# Shaping a minibinder against a bacterial heme NO-binding protein

The target was a bacterial protein containing a heme NO-binding domain. Its binding site combined an N-terminal helical stretch, a nearby loop and the end of a more distant helix.

Target sequence: MADVKGKFITLAGSLMAFYETQLKKADEELFKSTGKHWDGLDPEGWYNTKIFNSFMQSYAEGSPTKDMAIVTLGKKVYPTIKASVGLPPNLKTPLDFIKFEAEGFLANHRGADVKPRKFLLSEDKHVIIQAPAPGYNPKLFEGVYLGILEMCGIRTGKVVQLKAAAKGQGTDEFDIRW

Starting minibinder, 78 residues: MKLTAKERVKALLRQVKALYKVFNTMSDENKEKVDRVFKKTIKKVEKLLDSDLDEEELSKQVKKERRKFKKLMLGGSQ

Folding the sequences together gives this model.
């Protein structure tokens, strides 16, 4: 199984807070599972990724766009971190940030199902990455990669999921082009 | 189920405090800037919560502060 640090659930909740009704519904489910509201979680505590996914799925259910609401949450993660605490100044290209995300994922998740990202292709303007997302809707990470591209000023980039573990294809795998 | 202006101020304060808590755990060289920006925003929103403004004016002010906070956190992109 896989756990994530509570601060990322709270971060997601803060991004949902611009849509208060949807957040309220999602938070009721979170409270049933954890005994705490989205803003009362222990930031350094460990929470099952399925609980975090249920929180995001409940939020998305109240949206007319469903899974695209999850993509949108993912897109906002890196721009929000950059605008607040900043990112290392030596990171400049989408590839730099995708590598940084891979390290951050491994540092902020634990459990037997947590695996390092694998770069199958790392070229200028083209990455193919195996990025298994245990307990998550992989649309979250599609969003994260799109957000990285947008943060680098790239609006015309593409992220396509090549493999889905949920479809019996062994892993989650993304083709990222810019 | 329309939220009052005061309820919206409380919701914004909750959101800002939650993000501050998150970013305090993400130690970096920008900690002083993060502390200053968040403390300033919290003080502004707390003043609105304690103000004597009527519903219309309070609604205008919380909407303004919410837009400012969104721009600050998302770089104005959305």
């Amino acid at each position: 199984m896989a756990d994530v640090k509570g601060k990322f659930i709270t971060l997601a909740g803060s991004l949902m807070a611009f849509y208060e009704t949807q957040l309220k519904k999602a938070d009721e489910e979170l409270f049933k599972s954890t005994g705490k509201h989205w803003d009362g979680l222990d930031p350094e505590g460990w929470y099952n990724t399925k609980i975090f996914n249920s929180f995001m799925q409940s939020y998305a259910e109240g949206s007319p766009t469903k899974d695209m609401a999850i993509v949108t949450l993912g897109k906002k993660v890196y721009p929000t971190i950059k605008a607040s605490v900043g990112l290392p100044p030596n990171l400049k290209t989408p590839l730099d940030f995708i590598k940084f995300e891979a390290e951050g994922f491994l540092a902020n998740h634990r459990g037997a199902d947590v695996k390092p990202r694998k770069f199958l292709l790392s070229e200028d303007k083209h990455v193919i990455i195996q990025a298994p997302a245990p307990g998550y809707n992989p649309k979250l990470f599609e969003g994260v990669y799109l957000g990285i591209l947008e943060m680098c000023g790239i609006r015309t980039g593409k992220v396509v999921q090549l493999k889905a573990a949920a479809k019996g294809q062994g892993t989650d795998e993304f083709d990222i082009r810019w | 189920m329309k939220l009052t202006a005061k309820e919206r101020v409380k919701a914004l304060l909750r959101q800002v405090k939650a993000l501050y808590k998150v970013f305090n755990t993400m130690s970096d060289e920008n900690k002083e800037k993060v502390d200053r920006v968040f403390k300033k925003t919290i003080k502004k929103v707390e003043k609105l919560l304690d103000s004597d403004l009527d519903e219309e004016e309070l609604s205008k002010q919380v909407k303004k502060e919410r837009r400012k906070f969104k721009k600050l956190m998302l770089g104005g992109s959305q």

The binder's first helix ran past target S14, F18 and W38 toward K7 and P43. Its second helix met target V85, and its third reached target F18 and K76. All structures and effects on binding described here were computed predictions, plausible estimates rather than measurements. Each variant was compared with the parent sequence, meaning the best design up to that point.

## Around target F18 and T80

The first variant was R66K+M73I, both in helix 3. Binder R66 had rested against target F18 and hydrogen-bonded to its backbone, while M73 only grazed the helix around target T80. Predicted binding rose, and this became the parent sequence. K66 stayed against F18 and formed a salt bridge with target E20, while I73 contacted both F18 and T80. Either the charge pair or the nonpolar bridge between two target helices may have helped.

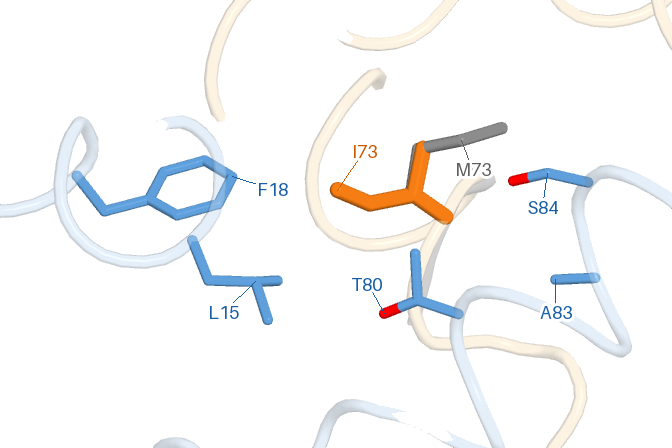
M73I near target F18, T80 and S84, with the old side chain gray, the new one orange and target residues blue. These views use one predicted model apiece and draw its polar contacts as dashes; the discussion ignores those that don't recur across predictions.

In Q15K+L74I, the original Q15 had touched target S14, A17 and F18, with a hydrogen bond to the S14 backbone, and L74 had touched target K76. The variant was predicted to be a far worse binder than the parent sequence. K15 paired with target E20 but left S14 and F18, and I74 lost K76. The new salt bridge apparently could not repay those losses.

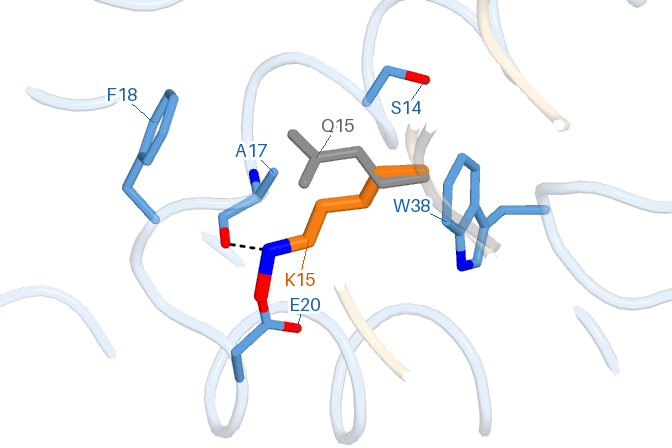
Q15K among target S14, A17, F18, E20 and W38.

T25N+I73Y changed a threonine that hydrogen-bonded to target K7 and touched P43, along with the isoleucine spanning target F18 and T80. This variant was expected to bind much less strongly. N25 added a hydrogen bond to target E44, but Y73 gave up both of the isoleucine's partners, suggesting that the large ring fitted poorly between them.

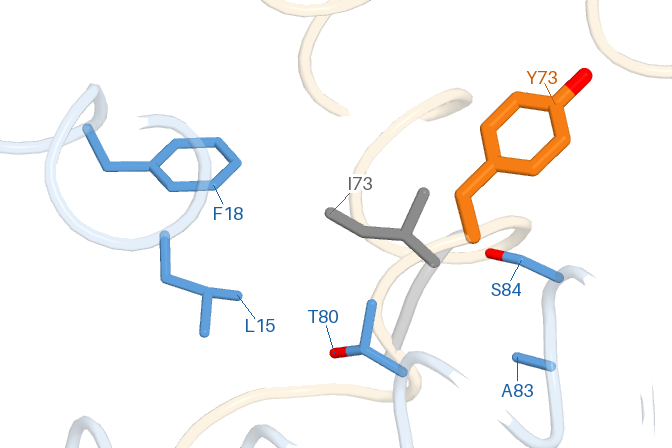
I73Y beside target F18, T80 and S84.

Q15M+I73V replaced the glutamine bonded to target S14 and the same bridging isoleucine. Modelled binding dropped. M15 kept the glutamine's neighbors but could not donate its hydrogen bond, and V73, one carbon shorter than isoleucine, scarcely reached the target. Either loss could have been responsible.

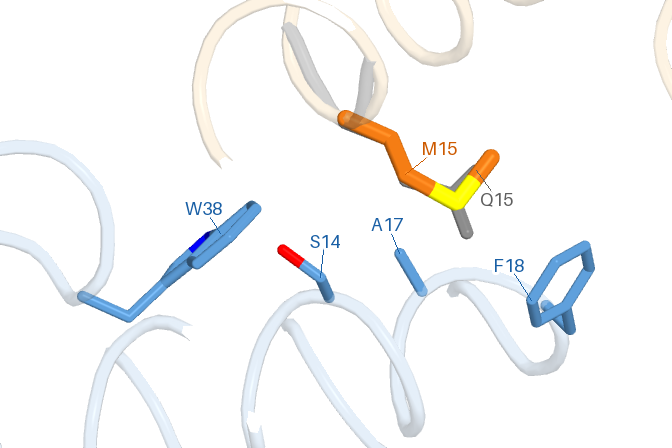
Q15M with target S14, A17, F18 and W38.

L3Y+K66L altered two binder residues beside target E20: L3 had leaned on it, and K66 had paired with its charge while touching F18. The prediction was a far worse binder than the parent sequence. Y3 still touched E20 and L66 still touched F18, but the salt bridge was gone, a plausible cost of removing a positive charge next to glutamate.

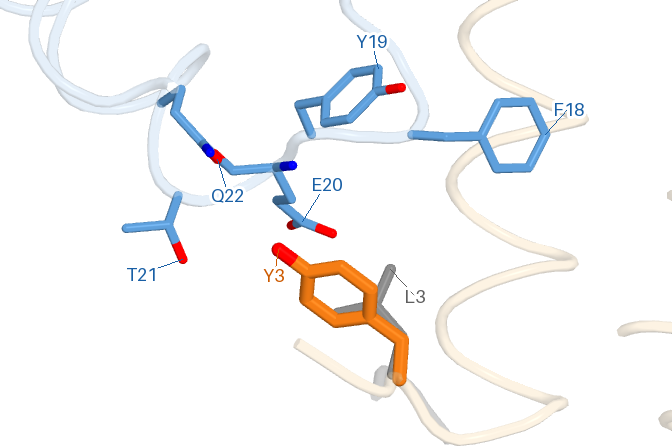
L3Y near target Y19, E20 and T21, with the old binder superimposed on the new pose.

In F23N+I73Q, binder F23 had contacted target L11, T80, I81, S84 and V85, while I73 lay against target F18 and T80. The variant was computed to bind much less strongly. N23 hydrogen-bonded to target S84 and Q73 to the target S14 backbone, but much of the earlier packing disappeared. Placing two polar amides against largely nonpolar surface probably cost more in lost hydration than their bonds returned.

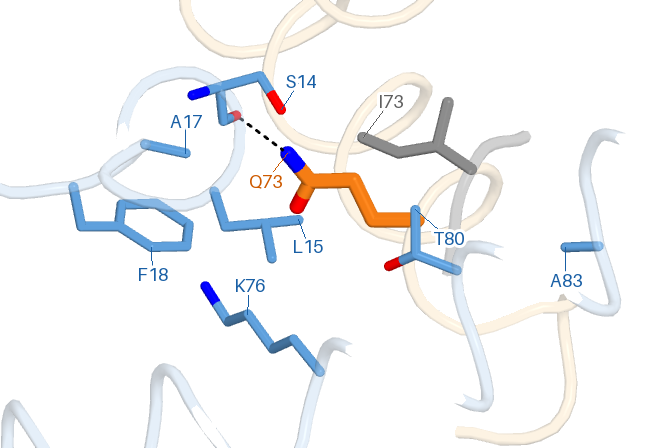
I73Q amid target S14, L15, F18 and T80.

## Along the first helix, by target S14, W38 and P43

A18F+K33E replaced a small alanine against target W38 and a lysine that touched target S84 and V85 and bonded to the K82 backbone. Predicted binding fell steeply. No reliable arrangement of the complex emerged, so contacts could not explain the result. Crowding by the phenylalanine and the charge reversal were both possible causes.

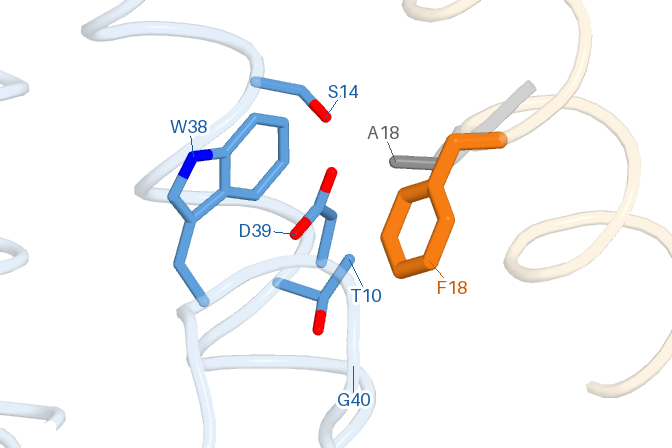
A18F near target T10, S14, W38 and D39.

K21R+T25S exchanged two binder residues that touched target P43, with K21 also bonded to the target L41 backbone and T25 to target K7. The variant was predicted to be about as good a binder as the parent sequence, which was retained. R21 bonded to the target D39 backbone, and S25 reached K7 through its own backbone. This polar edge seemed to accept alternative hydrogen bonds.

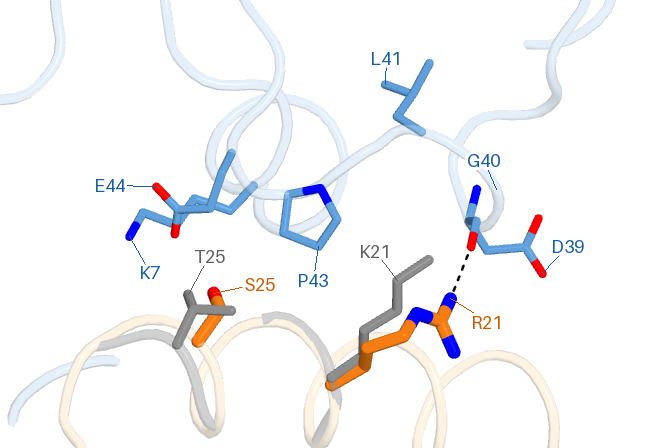
K21R+T25S with target K7, D39, L41 and P43.

Q15A+L19V shortened the glutamine lying across target S14, A17 and F18 and the leucine against target L11 and S14. This variant was expected to bind far less strongly. Both new side chains made only glancing contact, and binder R14 stopped packing against target W38 and D39. The longer side chains may have helped seat the whole helix.

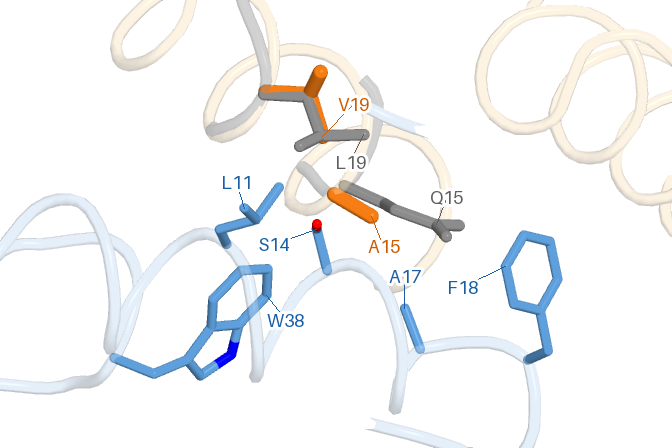
Q15A+L19V facing target L11, S14, A17 and F18.

A18G+K21A removed the methyl group against target W38 and trimmed the lysine that reached target L41 and P43. Computed binding declined. G18 hardly met the target, A21 had no lasting contact, and binder R14 lost its salt bridge to target D27 and its packing against W38 and D39. Glycine's flexibility may also have loosened the helix.

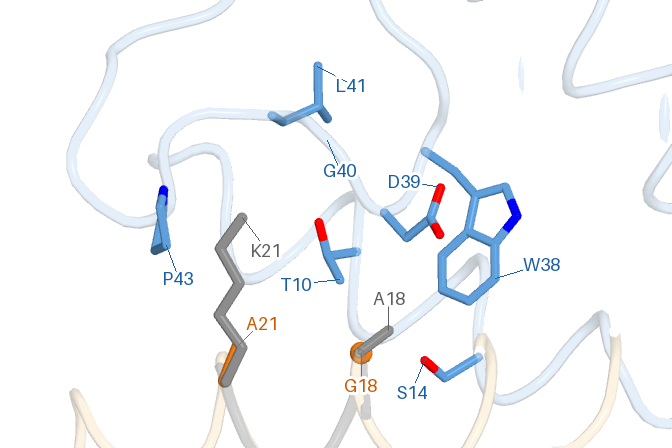
A18G+K21A near target W38, D39, L41 and P43.

In Q15R+V22A, the glutamine had bonded to the target S14 backbone, and the valine had sat against target K7 and T10. The variant was modelled as a much worse binder than the parent sequence. Both new residues kept those partners, so their own contacts did not explain the drop. Elsewhere, binder K66 lost its salt bridge to target E20, which may have contributed.

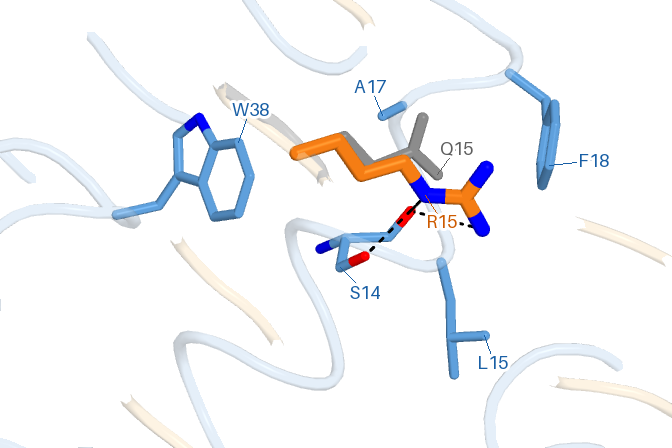
Q15R beside target S14, A17 and F18.

Q15W+F38N changed that same glutamine and a helix 2 phenylalanine resting on target S84. It was predicted to bind much more weakly. W15 preserved the glutamine's contacts, including the hydrogen bond, whereas N38 made no stable contact. A polar residue at binder position 38 might have disturbed the helical bundle, although the bulk of tryptophan could also have mattered.

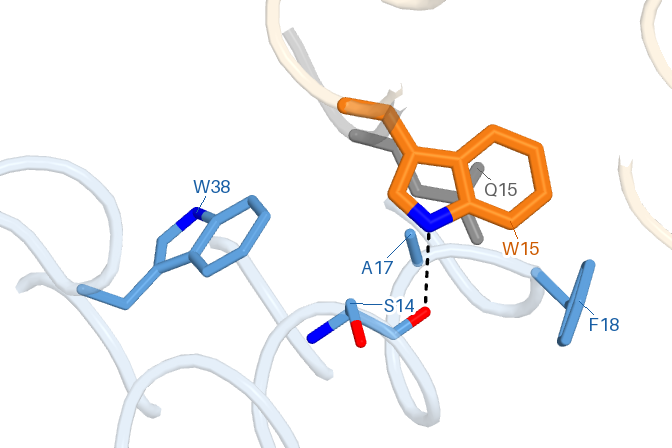
Q15W against target S14, A17, F18 and W38.

## The helix end at target S84 and V85

F23A+V34I removed the aromatic ring that touched target L11, T80, I81, S84 and V85, and enlarged a valine resting on V85. Predicted binding rose, and the variant became the parent sequence. A23 only brushed the target, and I34 stayed on V85. Binder L19 now reached target T80, and binder K33 reached G86. Removing the ring may have let the helices settle differently without introducing a polar group, as asparagine had, but neither mutation was tested alone.

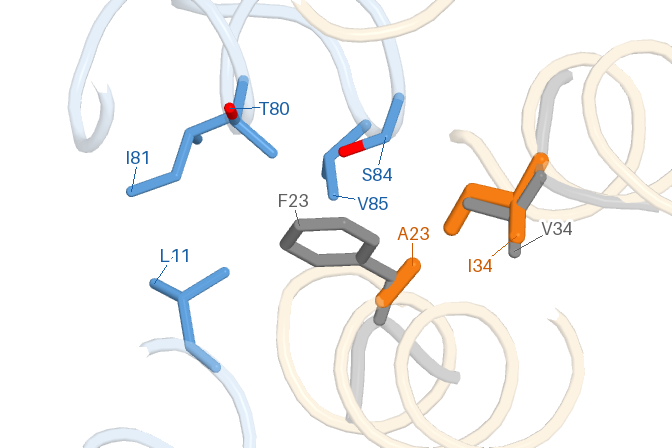
F23A+V34I around target L11, T80, I81, S84 and V85.

K21R+K33F replaced two binder lysines, the first now touching target P43 and the second target V85 and G86. The prediction was a binder roughly as good as the parent sequence, and the mutations were not carried forward. R21 again bonded to the target D39 backbone, while F33 lay against target A83 and V85. Binder V37 lost target S84, so gains and losses may have balanced.

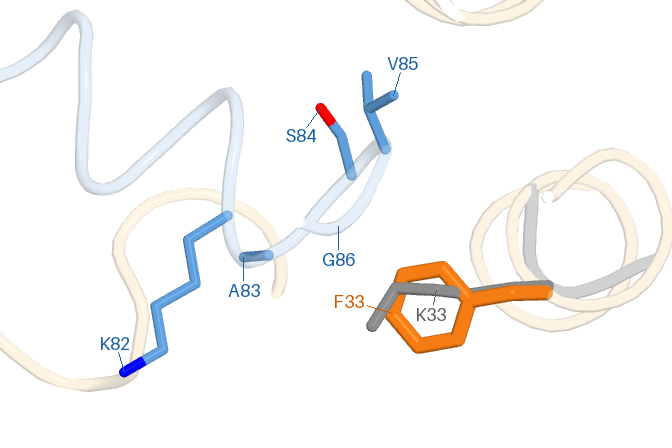
K33F beside target A83, V85 and G86.

V16I+K33F combined the same replacement of the lysine at target V85 and G86 with a change to a valine that had no consistent target contact. This variant was expected to bind about as strongly, and the parent sequence stayed. I16 also made no lasting contact, and F33 again met target A83 and V85. Two level results suggested that a ring at binder position 33 offered little over lysine.

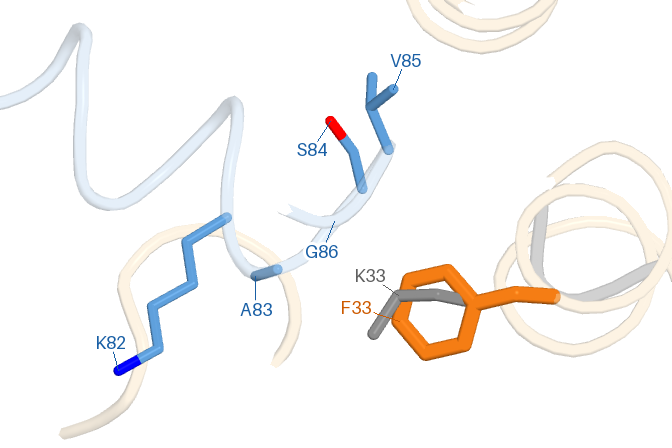
K33F along the target segment from K82 to G86.

## The interface as a whole

The best design overall carried R66K+M73I and F23A+V34I. It was predicted to bind better than the starting design, with a confidently modelled interface.

Final sequence: MKLTAKERVKALLRQVKALYKVANTMSDENKEKIDRVFKKTIKKVEKLLDSDLDEEELSKQVKKEKRKFKKLILGGSQ

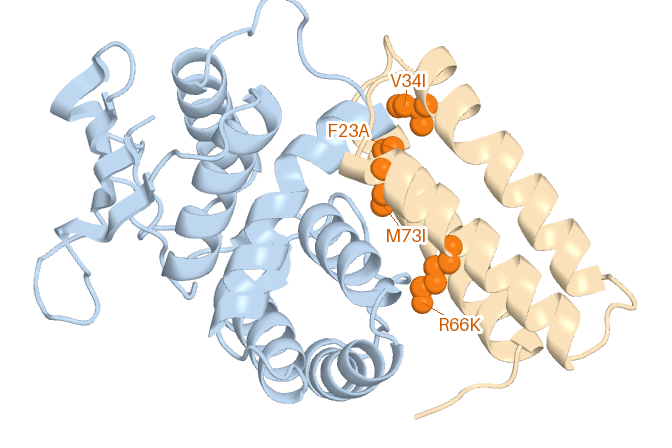
The final complex, with the target pale blue, the binder pale orange and side chains differing from the start as orange spheres.

Because mutations came in pairs, preferences at single positions remained inferences. On binder helix 1, the predictions favored R14 paired with target D27 and D39, glutamine at 15 against target S14, alanine at 18 against target W38, and leucine and valine at 19 and 22. On helix 3, they favored lysine at 66 beside target E20 and isoleucine at 73 between target F18 and T80. Near target V85, they favored a small alanine at binder position 23 together with isoleucine at 34.

The binder tolerated arginine at 21, serine at 25 and phenylalanine at 33. The predictions argued against replacing its Q15, enlarging or removing the side chain at 18, losing the charge at 66, or putting a shorter, aromatic or polar residue at 73.